# Designing a minibinder against an ATP-cone domain

The chemical problem at this site is that greasy and charged surfaces sit side by side. An exposed tyrosine and a few alanines lie among arginines, histidines and a lysine, so a binder has to cover the nonpolar patch while accommodating its polar surroundings.

The target is an ATP-cone domain-containing protein from Bacteria candidate phyla, and the sequence may represent just one domain.

Target sequence: MTHVVKASGAIQNYSAEKHRRSIQRSLYAVHVKAAVAHEITDKILHACHSWRENKAEVTTLDLKTFTIKQLTHYDKDAAMVYKKHKDIW

Starting 65-residue minibinder: MSKELYEEVVSILKKIAEEAGTELEYFEKGEAVLDDYYDNGKINSSDFVELVSAMIDVYADHINQ

Predicted starting complex, target first:
């Protein structure tokens, strides 16, 4: 199980559901249709699983940076919204 | 946006959550509602983003009942 380390030093378990909703929120915010938003989110979560599968811990910054890079591939406006969203984790 | 408008939209979203058969159906119909309010000038861009967050929260609350 991957742990997420906050800037404060606090630790939480990685939540695929929290991550999914944060990505979907950014896509909905730039008017991406729900079916497309769900498809993009599933692809990003799949890539995230492969990226984190051999990591015991990732920082919130690592996770945010990874997610922004993935979103930029699909929708640059959604990536910008995600970048500006505070308090995801 | 006014508290009254926020509660009006949230009430609509809750009804959709009760009637939707799938998660995708909920979000498709919820997004259509938010788009309608936005396109008709009832909410601005900041309101839209706030209501997107509310739409997600309504669904999360619904599935945890």
């Amino acid at each position: 199980m991957t742990h997420v380390v906050k800037a404060s030093g606090a630790i939480q378990n990685y939540s695929a559901e929290k991550h999914r909703r944060s990505i979907q929120r950014s896509l909905y915010a730039v008017h991406v249709k729900a079916a497309v938003a769900h498809e993009i989110t599933d692809k990003i979560l799949h890539a995230c699983h492969s990226w984190r599968e051999n990591k015991a811990e990732v920082t919130t910054l690592d996770l945010k940076t990874f997610t922004i890079k993935q979103l930029t591939h699909y929708d640059k406006d959604a990536a910008m919204v995600y970048k500006k969203h505070k308090d995801i984790w | 946006m006014s508290k009254e408008l926020y509660e009006e939209v949230v009430s609509i979203l809750k009804k959709i959550a009760e009637e939707a058969g799938t998660e995708l159906e909920y979000f498709e119909k919820g997004e259509a509602v938010l788009d309608d309010y936005y396109d008709n000038g009832k909410i601005n861009s900041s309101d839209f983003v706030e209501l997107v967050s509310a739409m997600i929260d309504v669904y999360a609350d619904h599935i945890n009942q």

All structures and binding outcomes here come from computed models of the complex, not from measurements. Each step mutates the parent sequence, meaning the best design so far. Target residues are always labelled as such, and all others belong to the binder.

## Helix 2 and the neighbouring loop

The first step is Phe27 to Tyr, in helix 2, where the phenyl ring lies against target Tyr28 and His38. Relative to the parent sequence, predicted binding deteriorates sharply. The model finds no reliable placement for the variant, perhaps because the added hydroxyl is crowded or buried without a partner.

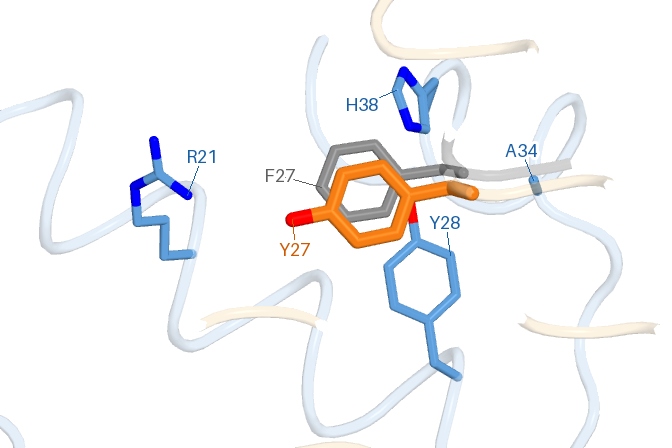
Phe27 to Tyr near target Arg21, Tyr28, Ala34 and His38, with the old side chain gray, the new one orange and target residues blue. In every panel, a dashed line is a polar contact in that particular model; the description keeps to bonds found in a majority of the models.

Next is Thr22 to Ser, at a loop position with no consistent target contact. Predicted binding is about steady. Serine makes no lasting contact either, so the lost methyl group seems to matter little. The parent keeps threonine.

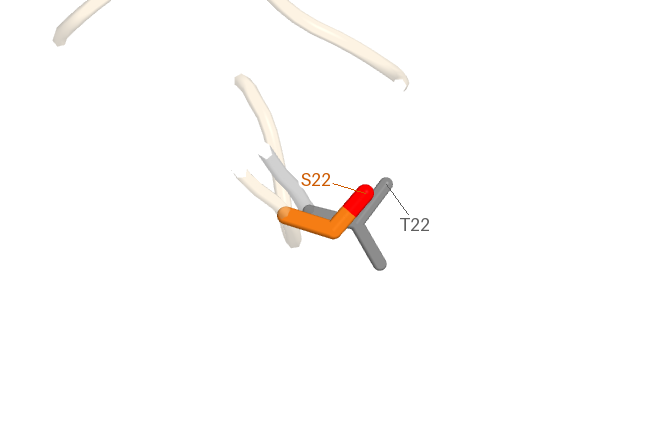
Thr22 to Ser, with no target residue near enough to draw.

## Helix 3 opposite target Arg25 and Tyr28

Val52 to Asn replaces a side chain that nestles against target Arg25 and Tyr28. Next to the parent, the variant is predicted to bind far worse, and its docking is uncertain. An amide probably gives up its water here without finding good hydrogen bonds in return.

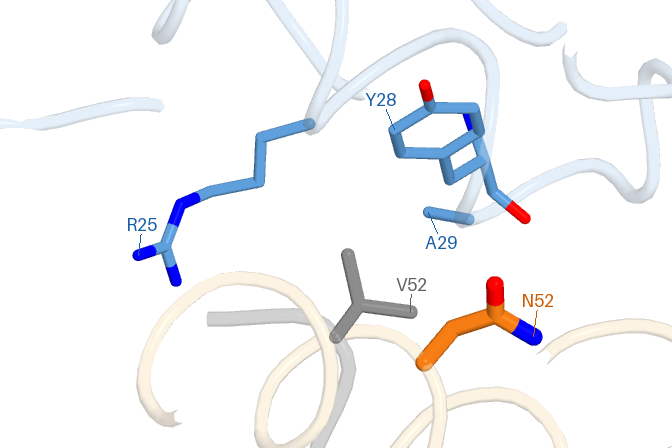
Val52 to Asn beside target Arg25, Tyr28 and Ala29.

Val52 to Phe puts an aromatic ring at the same spot. All told, this variant is expected to bind much more weakly, with no dependable binding mode. Taken with the asparagine result, this suggests that the space needs a side chain that is both nonpolar and compact.

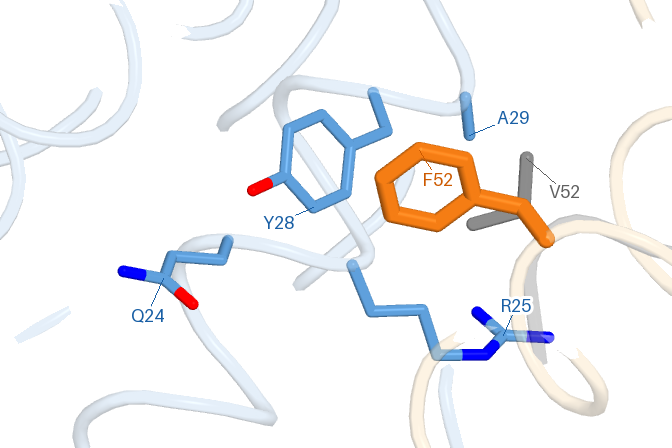
Val52 to Phe, overlaid on the parent's pose, with target Gln24, Arg25, Tyr28 and Ala29.

## Polar positions around the rim

Glu28 to Phe changes a helix 2 residue that only grazes target Ala34 and Ala35. Computed affinity turns out much lower, and the complex is poorly defined. Such light contact does not explain the loss, though a rigid, greasy ring may be unsuited to this edge.

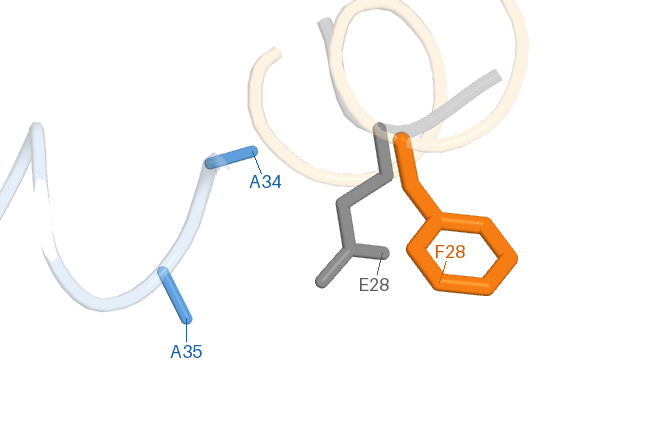
Glu28 to Phe next to target Ala34 and Ala35.

Ser53 to Trp removes a helix 3 hydroxyl that hydrogen-bonds to target Arg25. Predicted binding deteriorates badly against the parent, leaving no credible docked structure. The indole may be too bulky beside the arginine, and it cannot accept a hydrogen bond as serine does.

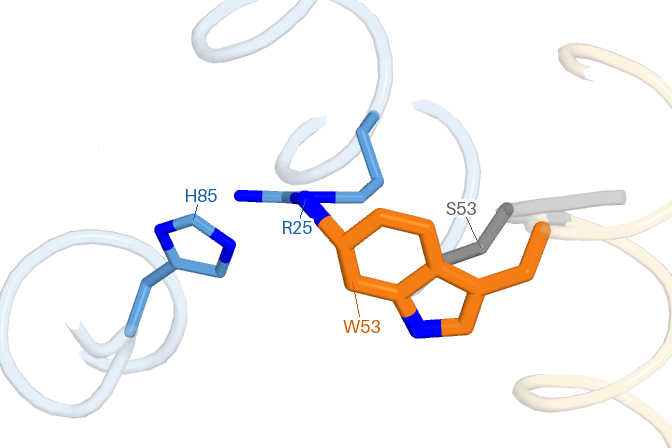
Ser53 to Trp with target Arg25 and His85.

Glu23 to Leu takes away the helix 2 carboxylate that forms a salt bridge with target Arg21. Modelled binding is far lower, and the binder has no settled position. Leucine cannot pair with a guanidinium group, so the missing charge is the likely cause.

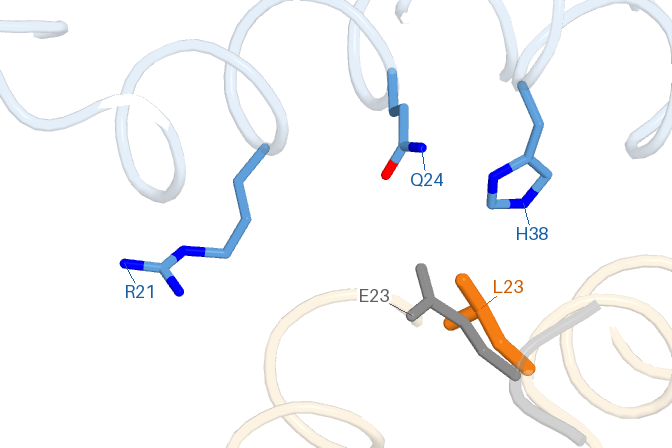
Glu23 to Leu among target Arg21, Gln24 and His38.

## Nonpolar contacts along both helices

Ile56 to Thr alters a helix 3 residue that rests on target Arg21, Arg25 and Tyr28. Compared with the parent, the variant is predicted to bind far worse and cannot be placed with confidence. Threonine keeps the beta branch, but its hydroxyl probably sits poorly against the tyrosine ring and the hydrocarbon stems of the arginines.

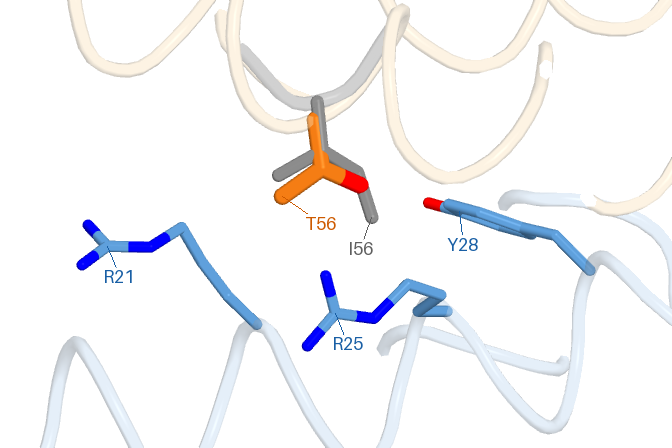
Ile56 to Thr facing target Arg21, Arg25 and Tyr28.

Leu24 to Met changes the helix 2 residue covering target Ala34, Ala35 and His38. Overall, the variant is expected to bind much more weakly. Methionine reaches the same residues, so the contacts do not account for the drop. Its flexible, unbranched chain may fill the shallow surface less well.

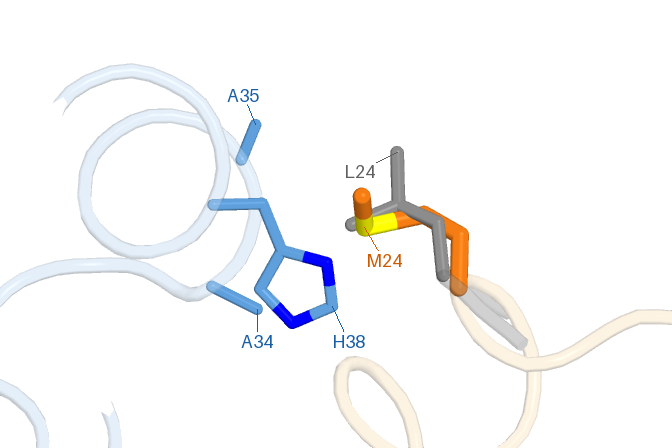
Leu24 to Met against target Ala34, Ala35 and His38.

One step combines Phe27 to Leu, Tyr38 to Asn and Val52 to Tyr. In the parent, Phe27 meets target Tyr28 and His38, Tyr38 meets target His31, and Val52 meets target Arg25 and Tyr28. Predicted affinity turns out far lower, with no trustworthy complex. Tyrosine at 52 may crowd the site as phenylalanine seems to, but the three effects cannot be separated.

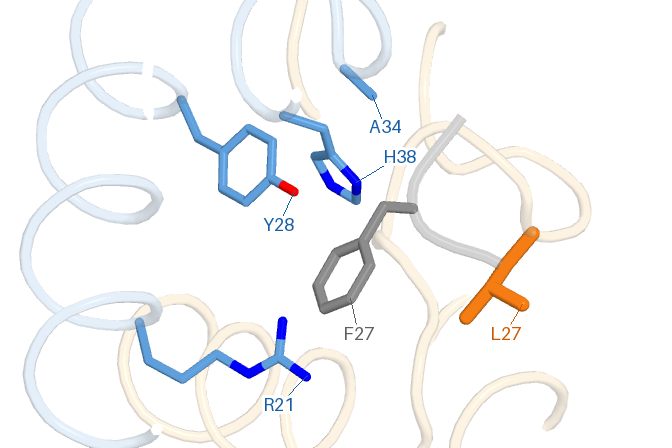
Phe27 to Leu, overlaid on the parent's pose, with target Arg21, Tyr28, Ala34 and His38.

## The far end of helix 2

Glu28 to Asp, Glu31 to Arg and Asp35 to His arrive together. Glu31 leans on target Lys33 and hydrogen-bonds to the backbone of target Ala34. Glu28 brushes target Ala34 and Ala35, while Asp35 brushes target His31 and Lys33. Relative to the parent, computed binding deteriorates steeply, and docking becomes unreliable. Losing the backbone bond or bringing positive charge near the lysine could be responsible, though no mutation is isolated.

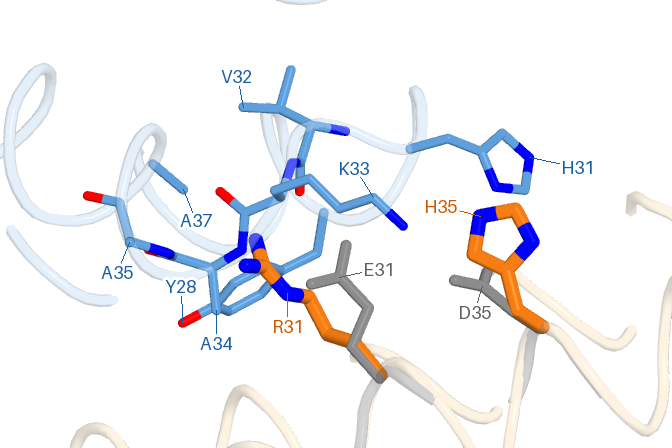
Glu31 to Arg and Asp35 to His, overlaid on the parent's pose, near target Tyr28, His31, Val32, Lys33 and Ala34.

Asp39 to Asn neutralizes a helix 2 residue that has no regular contact with the target. Predicted binding is higher. Asparagine makes no regular contact either, so the interface offers no direct explanation, and the effect may lie within the binder itself. Asn39 joins the parent sequence.

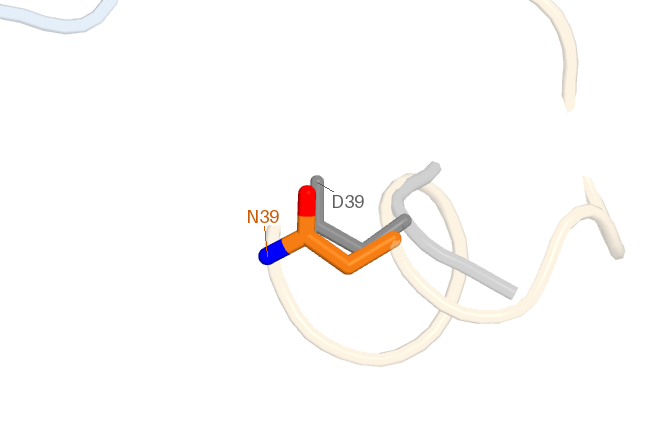
Asp39 to Asn, with no target residue within drawing range.

## Position 56 on helix 3

Ile56 to Val trims one carbon from the side chain touching target Arg21, Arg25 and Tyr28. Next to the updated parent, the variant is predicted to bind better, and it is carried forward.

Valine keeps the arginine contacts but no longer reaches the tyrosine. Elsewhere, Glu23 gains a hydrogen bond to target Gln24, Phe27 meets that same glutamine, and Glu28 settles onto target Ala34. Glu23, Leu24 and Phe27 all lose touch with target His38. The shorter side chain apparently lets the binder reseat. Since threonine is about the size of valine, its poor showing probably reflects polarity.

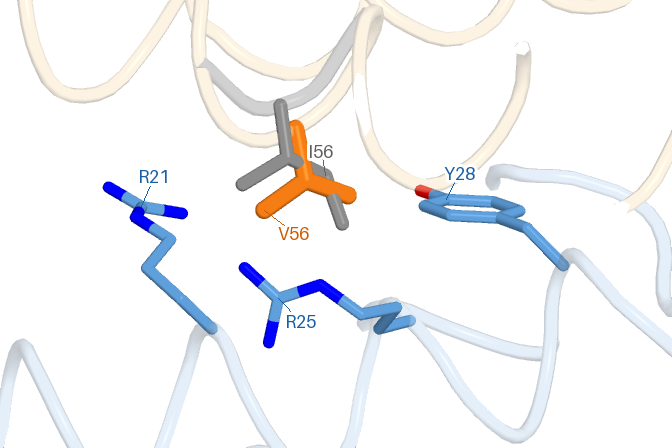
Ile56 to Val with target Arg21, Arg25 and Tyr28.

## Contacts around the target's loop

The following step makes Glu23 to Leu, Glu31 to Asp and Phe48 to Met. Glu23 pairs with target Arg21 and Gln24. Glu31 touches target Tyr28 and Lys33 and bonds to the backbone of target Ala34, while Phe48, in helix 3, covers target Ala29 and His31. All told, the variant is expected to bind far more weakly, with no well-defined pose. Leu23 was already damaging alone, so this says little about the other two mutations.

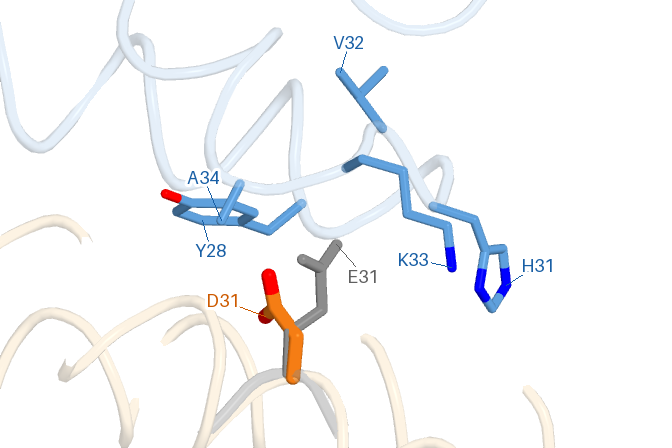
Glu31 to Asp, overlaid on the parent's pose, beside target Tyr28, His31, Val32, Lys33 and Ala34.

Another combination is Glu31 to Gln, Phe48 to Tyr and Ser53 to Thr. Glu31 and Phe48 start with the contacts just described, and Ser53 now only skims target Arg25. Computed affinity turns out higher, and all three mutations enter the parent.

Gln31 touches target Tyr28, Lys33 and Ala34 and hydrogen-bonds to the backbone of both target Val32 and Ala34. That makes chemical sense, because an amide can donate as well as accept. Tyr48 gives up target Ala29 but adds a hydrogen bond to its contact with target His31. Thr53 stays marginal, and Leu24 regains target His38. The new hydrogen bonds plausibly help, but no single mutation can be credited.

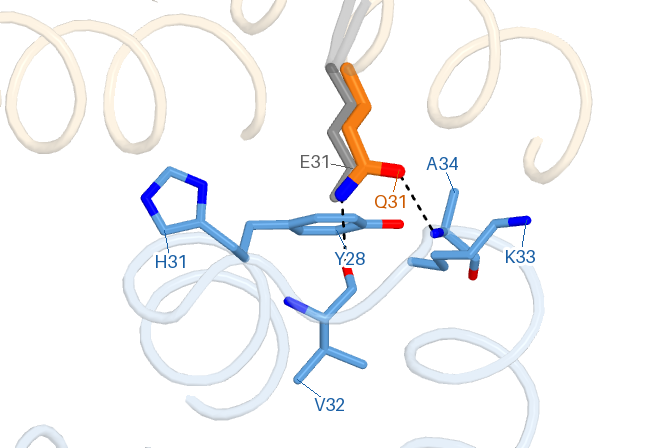
Glu31 to Gln alongside target Tyr28, His31, Val32, Lys33 and Ala34.

Gln31 to Tyr replaces the amide that bonds to the backbone of target Val32 and Ala34. Against the new parent, predicted binding deteriorates severely, and no convincing complex emerges. A bulky phenol is unlikely to reproduce those closely spaced bonds.

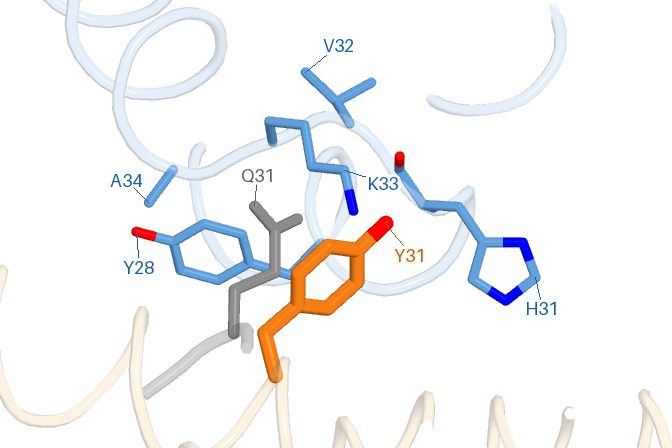
Gln31 to Tyr near target Tyr28, His31, Val32, Lys33 and Ala34.

Glu23 to Val, Gln31 to Arg and Tyr59 to Phe are then made together. Glu23 engages target Arg21 and Gln24, Gln31 holds the target backbone, and Tyr59 in helix 3 lies against target Arg21. Modelled binding is much lower, with the binder's placement in doubt. Removing the salt bridge and the amide both look costly given earlier steps, and the effect of Phe59 remains unknown.

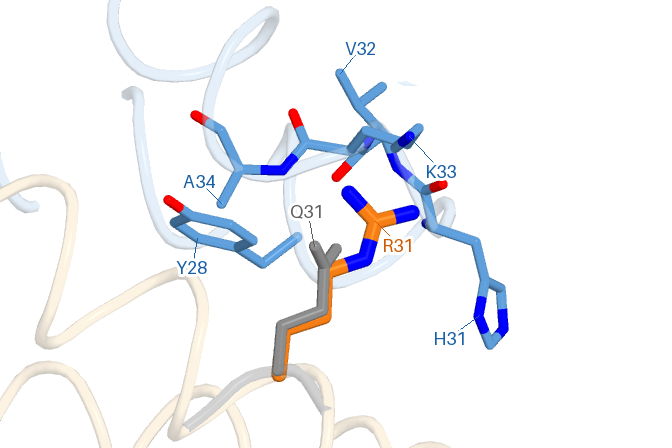
Gln31 to Arg, overlaid on the parent's pose, with target Tyr28, His31, Val32, Lys33 and Ala34.

## Side chains beside the target's alanines

Glu28 to Arg reverses the charge of a residue resting on target Ala34. The variant is predicted to bind about as well as the parent, which keeps glutamate. Arginine makes the same contact. Given the phenylalanine result, a flexible chain with a polar tip may matter more here than the sign of the charge.

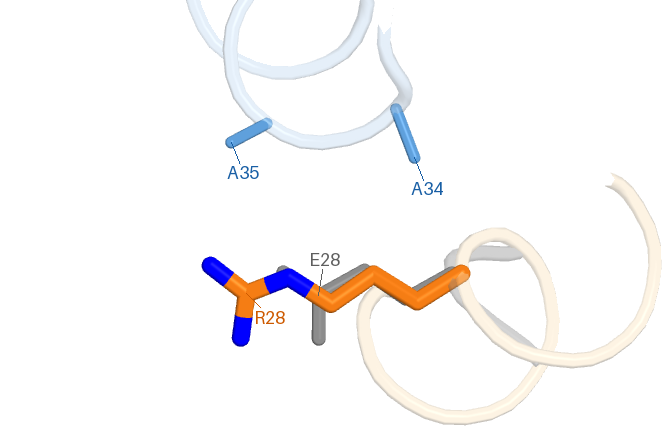
Glu28 to Arg by target Ala34 and Ala35.

Val52 to Ile adds a carbon where valine now touches target Arg25, Tyr28 and Ala29. Overall, the variant is expected to bind more weakly, so valine stays. Isoleucine keeps those neighbours, but Gln31 loses target Tyr28, and a salt bridge between Asp57 and target Arg25 disappears. The extra bulk probably nudges the binder out of position, a milder form of what phenylalanine seems to do.

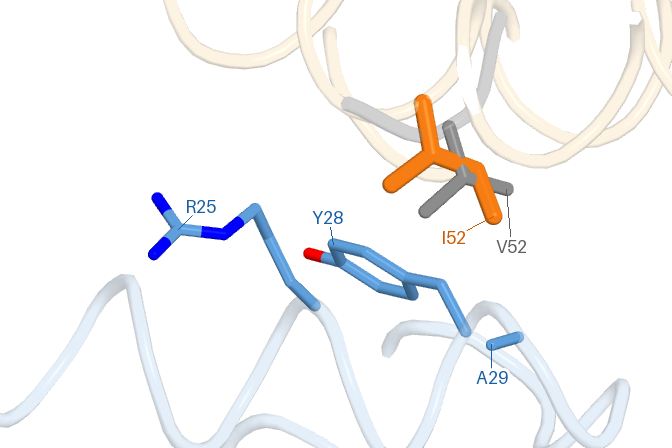
Val52 to Ile against target Arg25, Tyr28 and Ala29.

## What this target wants

The best design carries Glu31 to Gln, Asp39 to Asn, Phe48 to Tyr, Ser53 to Thr and Ile56 to Val. It is predicted to bind far better than the starting design, with a confidently modelled interface.

Final sequence: MSKELYEEVVSILKKIAEEAGTELEYFEKGQAVLDDYYNNGKINSSDYVELVTAMVDVYADHINQ

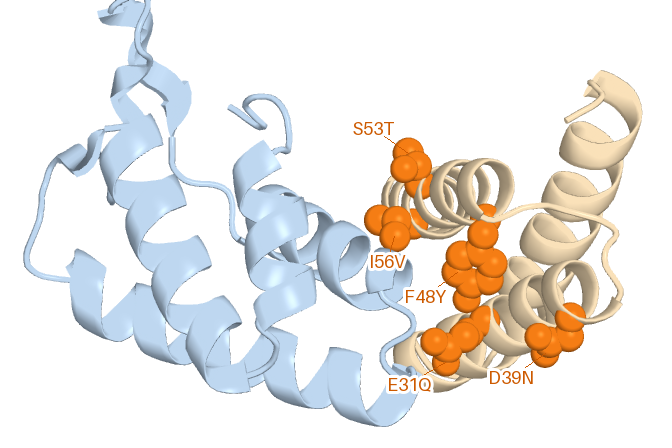
The final complex, with the target pale blue, the binder pale orange and side chains that differ from the start shown as orange spheres.

The predictions favor a closely fitted nonpolar centre. Phe27, Val52 and Met55 surround target Tyr28, Leu24 covers target Ala34, Ala35 and His38, and Val56 lies against target Arg21 and Arg25. Valine is the preferred side chain among those tried at both 52 and 56.

Around that centre, they favor well-matched polar groups. Glu23 supplies an acid for target Arg21 and Gln24, while Asp57 pairs with target Arg25 and Tyr59 rests on target Arg21, although neither of those two was tested alone. Gln31 bonds to the target backbone and Tyr48 to target His31, with support that comes jointly with Thr53. Position 28 accepts a long side chain of either charge, and Asn39 is favored without an evident contact.

The predictions argue against polar groups at 52 and 56, extra bulk at 52, a hydroxyl on Phe27, methionine at 24, aromatic rings at 28, 31 and 53, and loss of the acid at 23.